Designing a minibinder against 3-keto-5-aminohexanoate cleavage protein

The surface that the binder covered on 3-keto-5-aminohexanoate cleavage protein, from the Terrabacteria group, was made mostly of loops, with a few helical residues alongside. It mixed tryptophans and small nonpolar side chains with serines and charged groups. The binder was a helical miniprotein of 72 residues. All structures and changes in binding described here came from computation, not experiment.

Target sequence: MNQTRIGLQVTLNGDLTKAAHVAVPVSVEELARDAAACVAAGARAIHLHPRDAEGRERLNAEIVDAVVMKVRNACGVPVGVSTGAWIEPDLVRRLDLVRAWRTPDYASVNMSEPGAQEVMMALIQAGIGIEAGVWTVEDAERLAASGLGGQVTRILVEPVAVSAANALGLVEDIHRALDRLGLTAPRLQHGDGEATWVLLTDAIRRGLDTRIGLEDTLYEPSGERTTGNASLVRAAVSLGAGTV

Starting binder: DIYEEMLDHYDGSLRGAFRIFYIFYYAFERALARGDRARVRRVRRAARRLFRRLERLGYRGLARYLAALLRR

Computed backbone of the complex, before any changes:
């Protein structure tokens, strides 16, 4: 049911620790502060990975729900989390954890992961929106074959482990597959690593939502090391992200 | 080869390992179903390279788990 474009999502931490960058928010207080700063800079939605007291990614509802509530309270925009299989590789346990969630506005589900359809059903039953992660043409086919493509909040066009030189061709192939398959949910396109900025600027050219954050890059468009999430959001806005 | 190129861009993270592995896993399954033996060999070779890298990074249990998923 959610058809609203979000323009620009900020991806606060992913699986990173402060060893990767001192500005990576880990604690709930750090996440809330960074989210508020990024919304003030132009982000309209949050993606984050909840952490326990030791900084480890967790899917436990008591942690997920507390983090989401604190962050949403601080920033006033939708907050989403990951269901990534690396966080809990045992599908039965991962499903049990996700079924207990009450507060996320949305959650990402990687279509390449075994059990993606079951995770999507769990989210639908919990009333939580779905970001369907599409890394490849085959993932677009999996989303269509699931029969759930009409029930996702948005489709993430997000090729994995690609060079900047190959990134544009891969997203073109994914978009063509999504079109051919009749998948009409709103699209958010982004990259990571060296593909980050080229895919963000291509998303803007296509009139799509996009995302930016320490999860995806530690570097400004200039190639200089960023000071943090808010600086990355400001850079994305200056390139045209967030206009709806 | 696209699979070897993906490994060149692997960032050493657990998340990155799962992302690359599942792309390999489904490429392997599709190649088997189509009888594309050359692609099966290419994907299997790239997957072994990923597993060796995981072992060097200290993820020995994960490497064994993922290798078992590719056995057929």
């Amino acid at each position: 049911m959610n058809q609203t474009r979000i323009g620009l999502q900020v991806t606060l931490n992913g699986d990173l620790t402060k060893a990767a960058h001192v500005a990576v928010p880990v604690s709930v207080e750090e996440l809330a502060r960074d989210a508020a700063a990024c919304v003030a800079a132009g982000a309209r939605a949050i993606h984050l990975h909840p952490r326990d007291a030791e900084g480890r990614e967790r899917l436990n509802a008591e942690i997920v729900d507390a983090v989401v509530m604190k962050v949403r309270n601080a920033c006033g925009v939708p907050v989403g989390v990951s269901t990534g299989a690396w966080i809990e590789p045992d599908l039965v346990r991962r499903l049990d954890l996700v079924r207990a969630w009450r507060t996320p506005d949305y959650a990402s589900v990687n279509m390449s992961e075994p059990g993606a359809q079951e995770v999507m059903m769990a989210l639908i039953q919990a009333g939580i929106g779905i970001e369907a992660g599409v890394w490849t043409v085959e993932d677009a086919e999996r989303l269509a074959a699931s029969g759930l493509g009409g029930q996702v909040t948005r489709i993430l066009v997000e090729p994995v482990a690609v060079s900047a030189a190959n990134a544009l061709g891969l997203v073109e192939d994914i978009h063509r597959a999504l079109d051919r398959l009749g998948l009409t949910a709103p699209r958010l396109q982004h990259g990571d690593g060296e593909a980050t900025w080229v895919l963000l600027t291509d998303a803007i050219r296509r009139g799509l939502d996009t995302r930016i954050g320490l999860e995806d890059t530690l570097y400004e468009p200039s190639g200089e090391r960023t000071t943090g999430n808010a600086s990355l959001v400001r850079a994305a806005v200056s390139l045209g992200a967030g206009t709806v | 080869d696209i699979y070897e190129e993906m490994l060149d861009h692997y960032d050493g993270s657990l998340r990155g390992a799962f992302r690359i592995f599942y792309i390999f896993y489904y490429a392997f399954e599709r190649a088997l179903a189509r009888g594309d033996r050359a692609r099966v060999r290419r994907v299997r070779r790239a997957a072994r390279r990923l597993f060796r890298r995981l072992e060097r990074l200290g993820y020995r249990g994960l490497a064994r788990y993922l290798a078992a998923l590719l056995r057929r």

In the starting model, the binder's second helix supplied most of the interface, running from Leu14 and Arg15, beside target Trp86, to Tyr26, beside target Ser112 and Arg142. Its first helix lay along target Ala161, Val162, Ser163 and Asn166. Each mutant was made from the best design so far and compared with it.

Glu5Asp/Arg19Gln ranked far higher than the starting design. In the first helix, Glu5 had hydrogen bonded to target Asn166, and the shorter Asp5 kept that bond while also engaging the side chain and backbone of target Ser163. In the second helix, Gln19 gave up the arginine's salt bridge to target Asp192 but still rested on target Trp135 and Val160. Binder Met6 also gained contact with target Val162. The added hydrogen bonding may have helped, though neither mutation was tested alone. Both were carried forward.

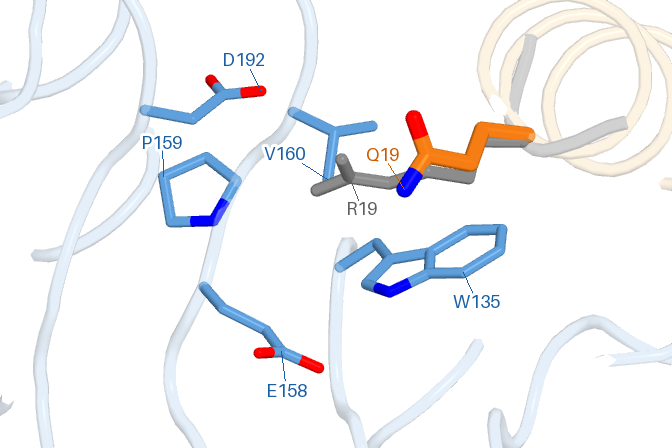
Arg19Gln, with the old side chain in gray, the new one in orange, and target residues including Trp135, Val160 and Asp192 in blue. Each close-up shows one of several predicted models, with close polar atoms joined by dashes; some don't hold up in repeat predictions, and the text doesn't count them.

With Arg15Gln, predicted affinity fell. Arg15 had touched target Asp15 and Trp86 and formed a salt bridge with target Glu215, despite the nearby positive charge of target Arg211. Glutamine kept the packing and made a backbone hydrogen bond to Asp15, but offered Glu215 only a neutral hydrogen bond, while binder Phe18 lost contact with target Pro89. In this background the charge may have been worth more than the new bonds. Arginine stayed.

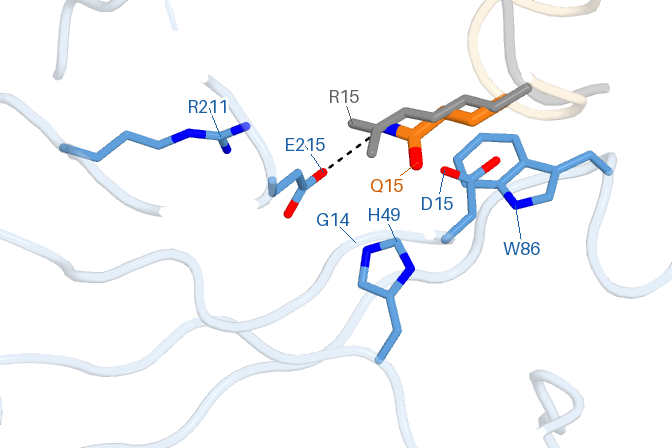
Arg15Gln among target Asp15, Trp86, Arg211 and Glu215.

Phe18Ile was predicted to destabilize the complex greatly and was dropped. From the second helix, Phe18 had covered target Ala85, Trp86 and Pro89, whereas isoleucine found no lasting contact. Binder Leu14 also parted from target Trp86, and binder Met6 from target Val162, although binder Arg15 gained a salt bridge to target Asp15. Being hydrophobic was apparently not enough, and this patch seemed to need the reach and flat face of a ring.

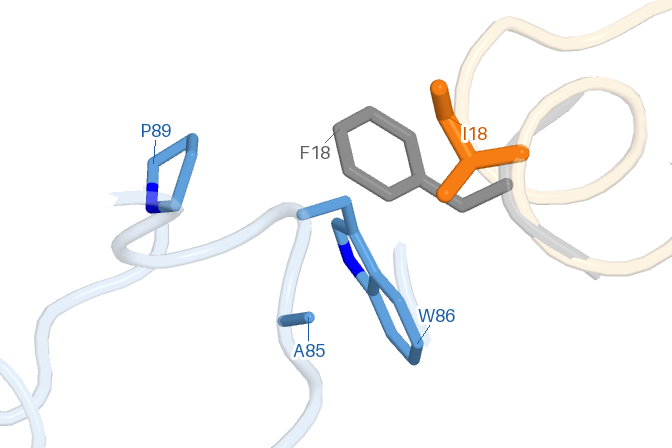
Phe18Ile beside target Ala85, Trp86 and Pro89.

Tyr22His left predicted binding essentially unchanged. Histidine lay against target Ser112, Glu113 and Pro114, as tyrosine had, and binder Arg15 picked up a salt bridge to target Asp15. A smaller ring seemed able to cover this loop about equally well, and the design kept its tyrosine.

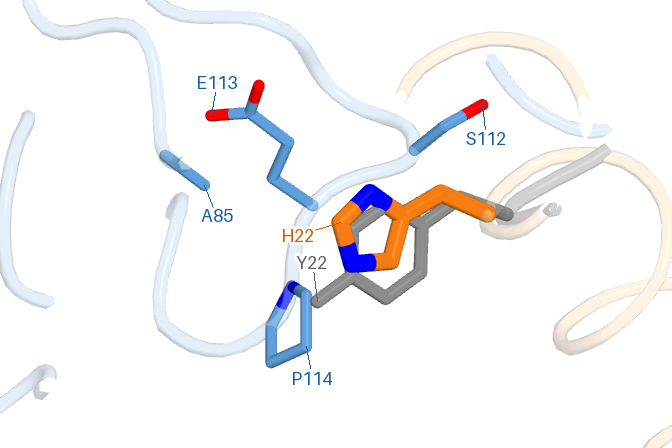
Tyr22His next to target Ser112, Glu113 and Pro114.

The predicted effect of Phe18Lys/Tyr26Phe was strongly negative. The binder could not be placed reliably on the target, so its new contacts were unknown. Lysine put a flexible, charged chain where Phe18 had met target Ala85, Trp86 and Pro89, while Tyr26Phe removed only a hydroxyl near target Ser112 and Arg142. The earlier isoleucine result made position 18 the likelier cause, but this pair could not prove it. Neither mutation was kept.

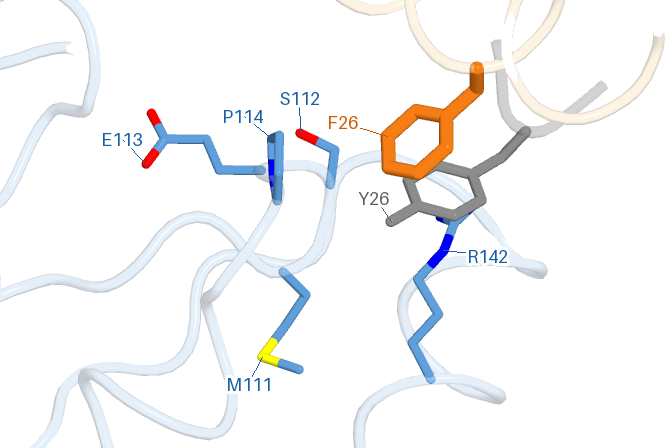
Tyr26Phe with target Ser112, Pro114 and Arg142.

Predicted affinity fell steeply for Ile23Ala, which was discarded. Ile23, in the second helix, had nestled against target Trp135 and Thr136, and with alanine there the model no longer settled on a bound arrangement. A lone methyl group was probably too small to fill the space beside the tryptophan ring.

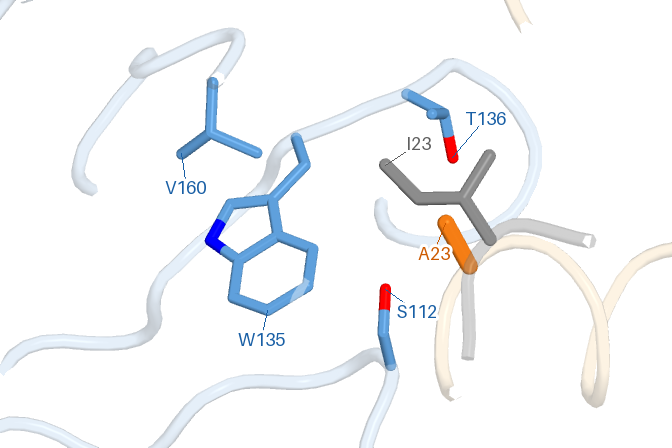
Ile23Ala near target Trp135, Thr136 and Val160.

Asp5Lys/Arg15Glu ranked far lower and was also set aside. No dependable model of the complex emerged, leaving only the old contacts as a guide. Lysine could not accept hydrogen bonds from target Ser163 and Asn166 as aspartate could, and glutamate at binder position 15 would have faced the acidic Asp15 and Glu215 of the target. Either charge reversal, or both, could have been responsible.

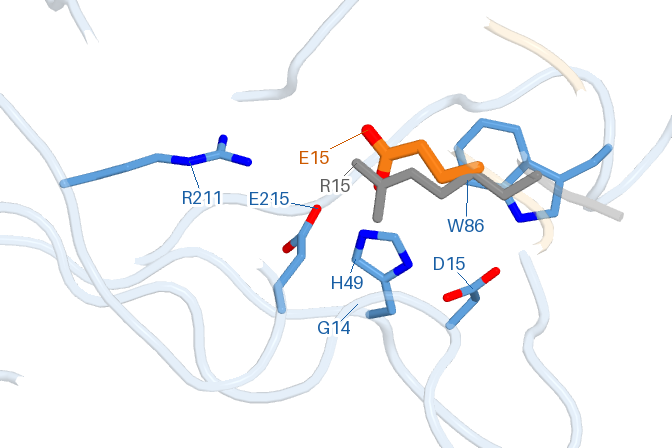
Arg15Glu amid target Asp15, Trp86, Arg211 and Glu215.

Predicted binding was improved by Phe51His, which was carried forward. This position lay in the binder's third helix, and neither side chain made steady contact with the target. Elsewhere, binder His9 gained a hydrogen bond to target Glu194, and binder Ile20 eased away from target Ala161. A small shift in how the helices sat was possible, but no direct contact explained the gain.

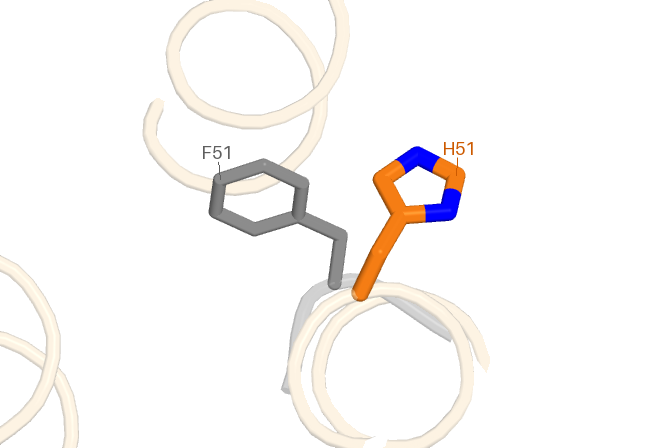
Phe51His, with no target residue near enough to be drawn.

For Arg15Phe/Tyr26Gly, predicted binding was sharply reduced, and the pair was not retained. The binder's placement became uncertain. Phenylalanine could not replace the arginine's salt bridge to target Glu215, and glycine had no side chain to lay against target Ser112 and Arg142. Glycine also tends to loosen helices, so the loss had several plausible sources that could not be separated.

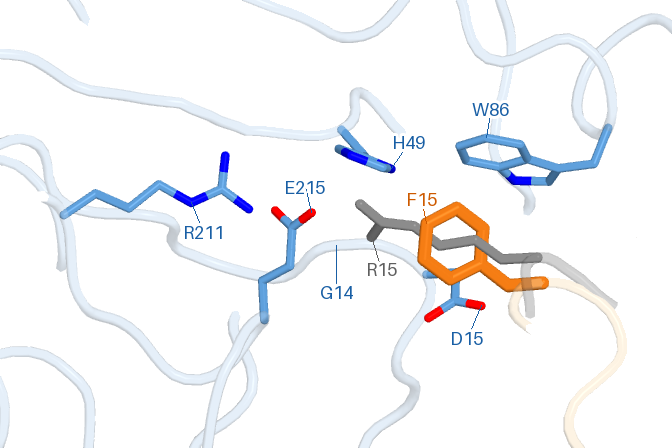
Arg15Phe surrounded by target Asp15, Trp86, Arg211 and Glu215.

Tyr26Trp was predicted to stabilize the complex. Tryptophan preserved the tyrosine's contacts with target Ser112 and Arg142 and added a hydrogen bond to the Ser112 backbone. An indole offers both a broad face, well suited to lying against arginine, and an NH donor, which probably accounted for the gain. This mutant became the best design so far.

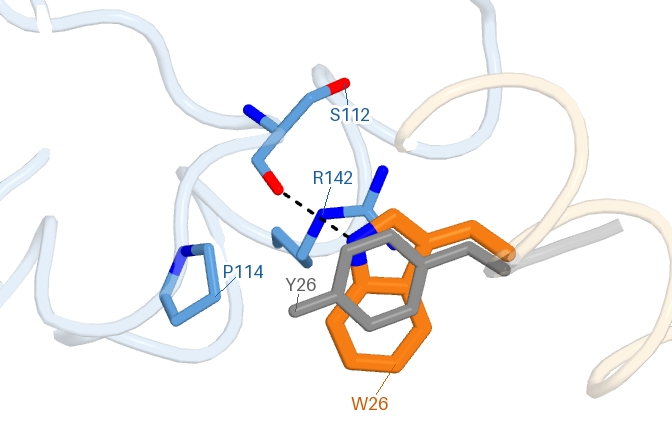
Tyr26Trp alongside target Ser112, Pro114 and Arg142.

Gln19Lys ranked about level with that design and was not adopted. Lysine kept the contacts with target Trp135 and Val160 and also reached target Trp86. Binder Ile23 gained contact with Val160, while binder Met6 lost its hold on target Val162, so the gains and the loss may have cancelled.

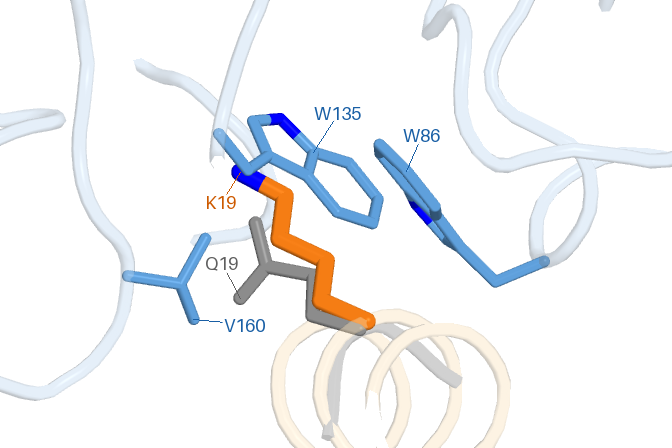
Gln19Lys with target Trp86, Trp135 and Val160.

With Arg15Gln/Gln19Lys, predicted affinity rose, and both mutations were carried forward. Gln15 replaced the salt bridge to target Glu215 with a hydrogen bond, and binder Leu14 and Gln15 both made backbone hydrogen bonds to target Asp15. Lys19 lay against target Trp86, Trp135 and Val160, and binder Ile23 again reached Val160. Contacts were lost between binder His9 and target Ala161, and between binder Phe18 and target Pro89.

Taken singly, Arg15Gln had ranked lower and Gln19Lys had made no clear difference. One reading was that this largely acidic region favored a positive charge from either position, and that lysine could supply it while glutamine relieved the repulsion from target Arg211. However, Arg15Gln had been tried alone before His51 and Trp26 were present, so those residues may also have mattered.

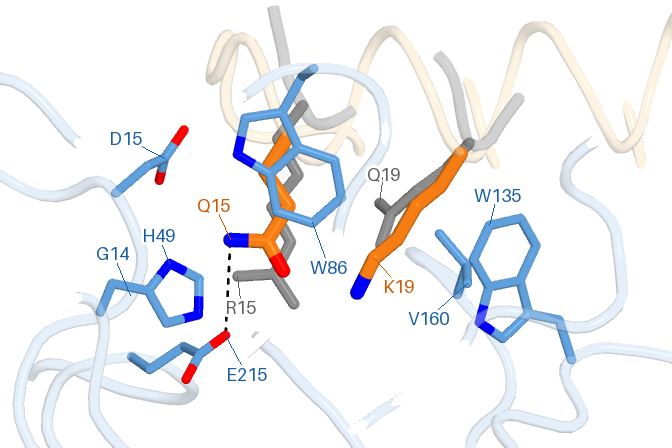
Arg15Gln/Gln19Lys among target Asp15, Trp86, Trp135, Val160 and Glu215.

Phe18Tyr/Ile20Tyr had a negative predicted effect and was dropped. Tyr18 still covered target Ala85 and Trp86. Where Ile20 had only grazed target Val160 and Ala161, Tyr20 pressed on the former and hydrogen bonded to the backbone of the latter. Yet binder Leu14 and Gln15 lost their hydrogen bonds to target Asp15 and Glu215, respectively, and binder Lys19 left Trp86. Extra bulk at either position may have nudged the second helix out of place.

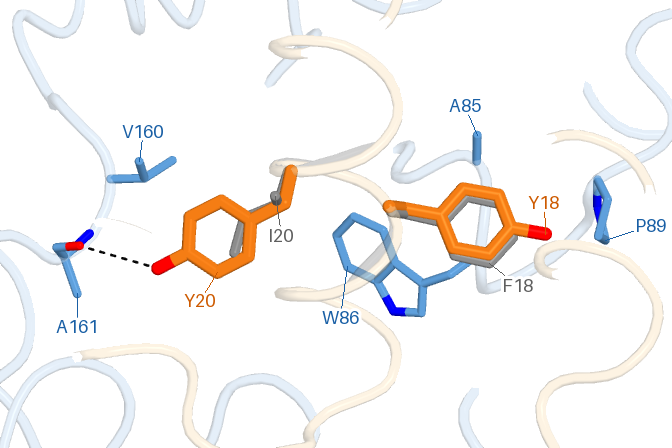
Phe18Tyr/Ile20Tyr beside target Ala85, Trp86, Val160 and Ala161.

The predicted effect of Gly16Thr was about neutral. Glycine, in the second helix, had no persistent target contact, and threonine merely brushed target Val160, Ala161 and Asp192. There seemed to be room for a small side chain but little to gain from it, and glycine remained.

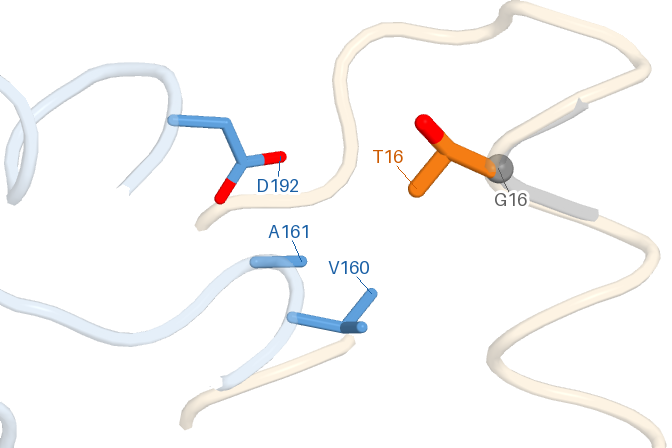
Gly16Thr near target Val160, Ala161 and Asp192.

Predicted affinity held roughly steady with Met6Asn/Gly16Thr, so neither mutation was kept. Asn6 exchanged the methionine's packing against target Val162 for hydrogen bonds to the backbone of target Val160 and Ala161, while Thr16 again only skimmed the surface. Binder Asp5 now touched Val162, binder His9 touched Ala161, and binder Gln15 bonded to the backbone of target Asp15. Polar groups must shed water to pair up, which may explain why the added bonds brought no net benefit.

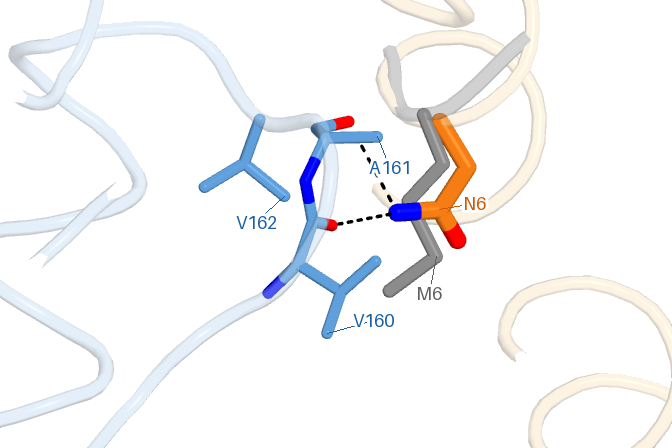
Met6Asn next to target Val160, Ala161 and Val162.

The best design overall was Glu5Asp/Arg15Gln/Arg19Lys/Tyr26Trp/Phe51His. It ranked far higher than the start, and its interface was predicted with confidence. In its model, binder Ile2 also touched target Asn166, and binder Arg30 formed a salt bridge with target Glu138.

Final binder: DIYEDMLDHYDGSLQGAFKIFYIFYWAFERALARGDRARVRRVRRAARRLHRRLERLGYRGLARYLAALLRR

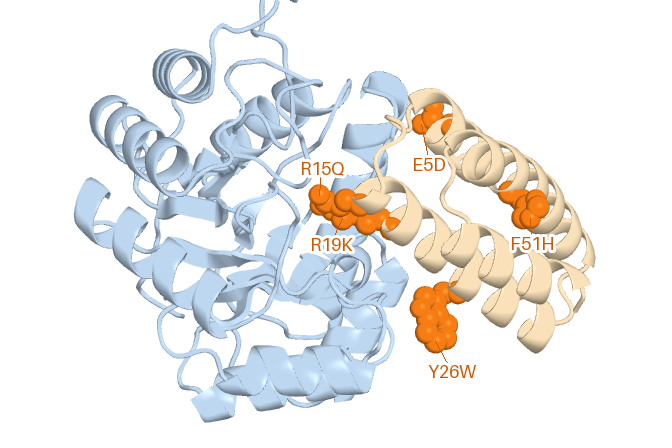
The whole final complex, with the target in pale blue, the binder in pale orange and the side chains that differ from the start as orange spheres.

The predictions favored a binder whose second helix carried the interface, with phenylalanine at position 18 against target Ala85 and Trp86, a substantial nonpolar side chain at 23 against target Trp135 and Thr136, and tryptophan at 26 against target Ser112 and Arg142. Binder position 22 accepted either tyrosine or histidine. Positions 15 and 19 were best chosen together, as a glutamine bonding to target Asp15 and Glu215 and a lysine lying along the target's tryptophans. On the first helix, the favored designs had aspartate at 5 bonding to target Ser163 and Asn166, and away from the interface histidine was preferred to phenylalanine at 51.

The predictions disfavored removing the ring at 18 or shrinking 23 to alanine. They also went against the paired mutations that reversed the charges at 5 and 15, combined phenylalanine at 15 with glycine at 26, or placed tyrosines at 18 and 20. Additional contacts from positions 6 and 16 brought no predicted advantage.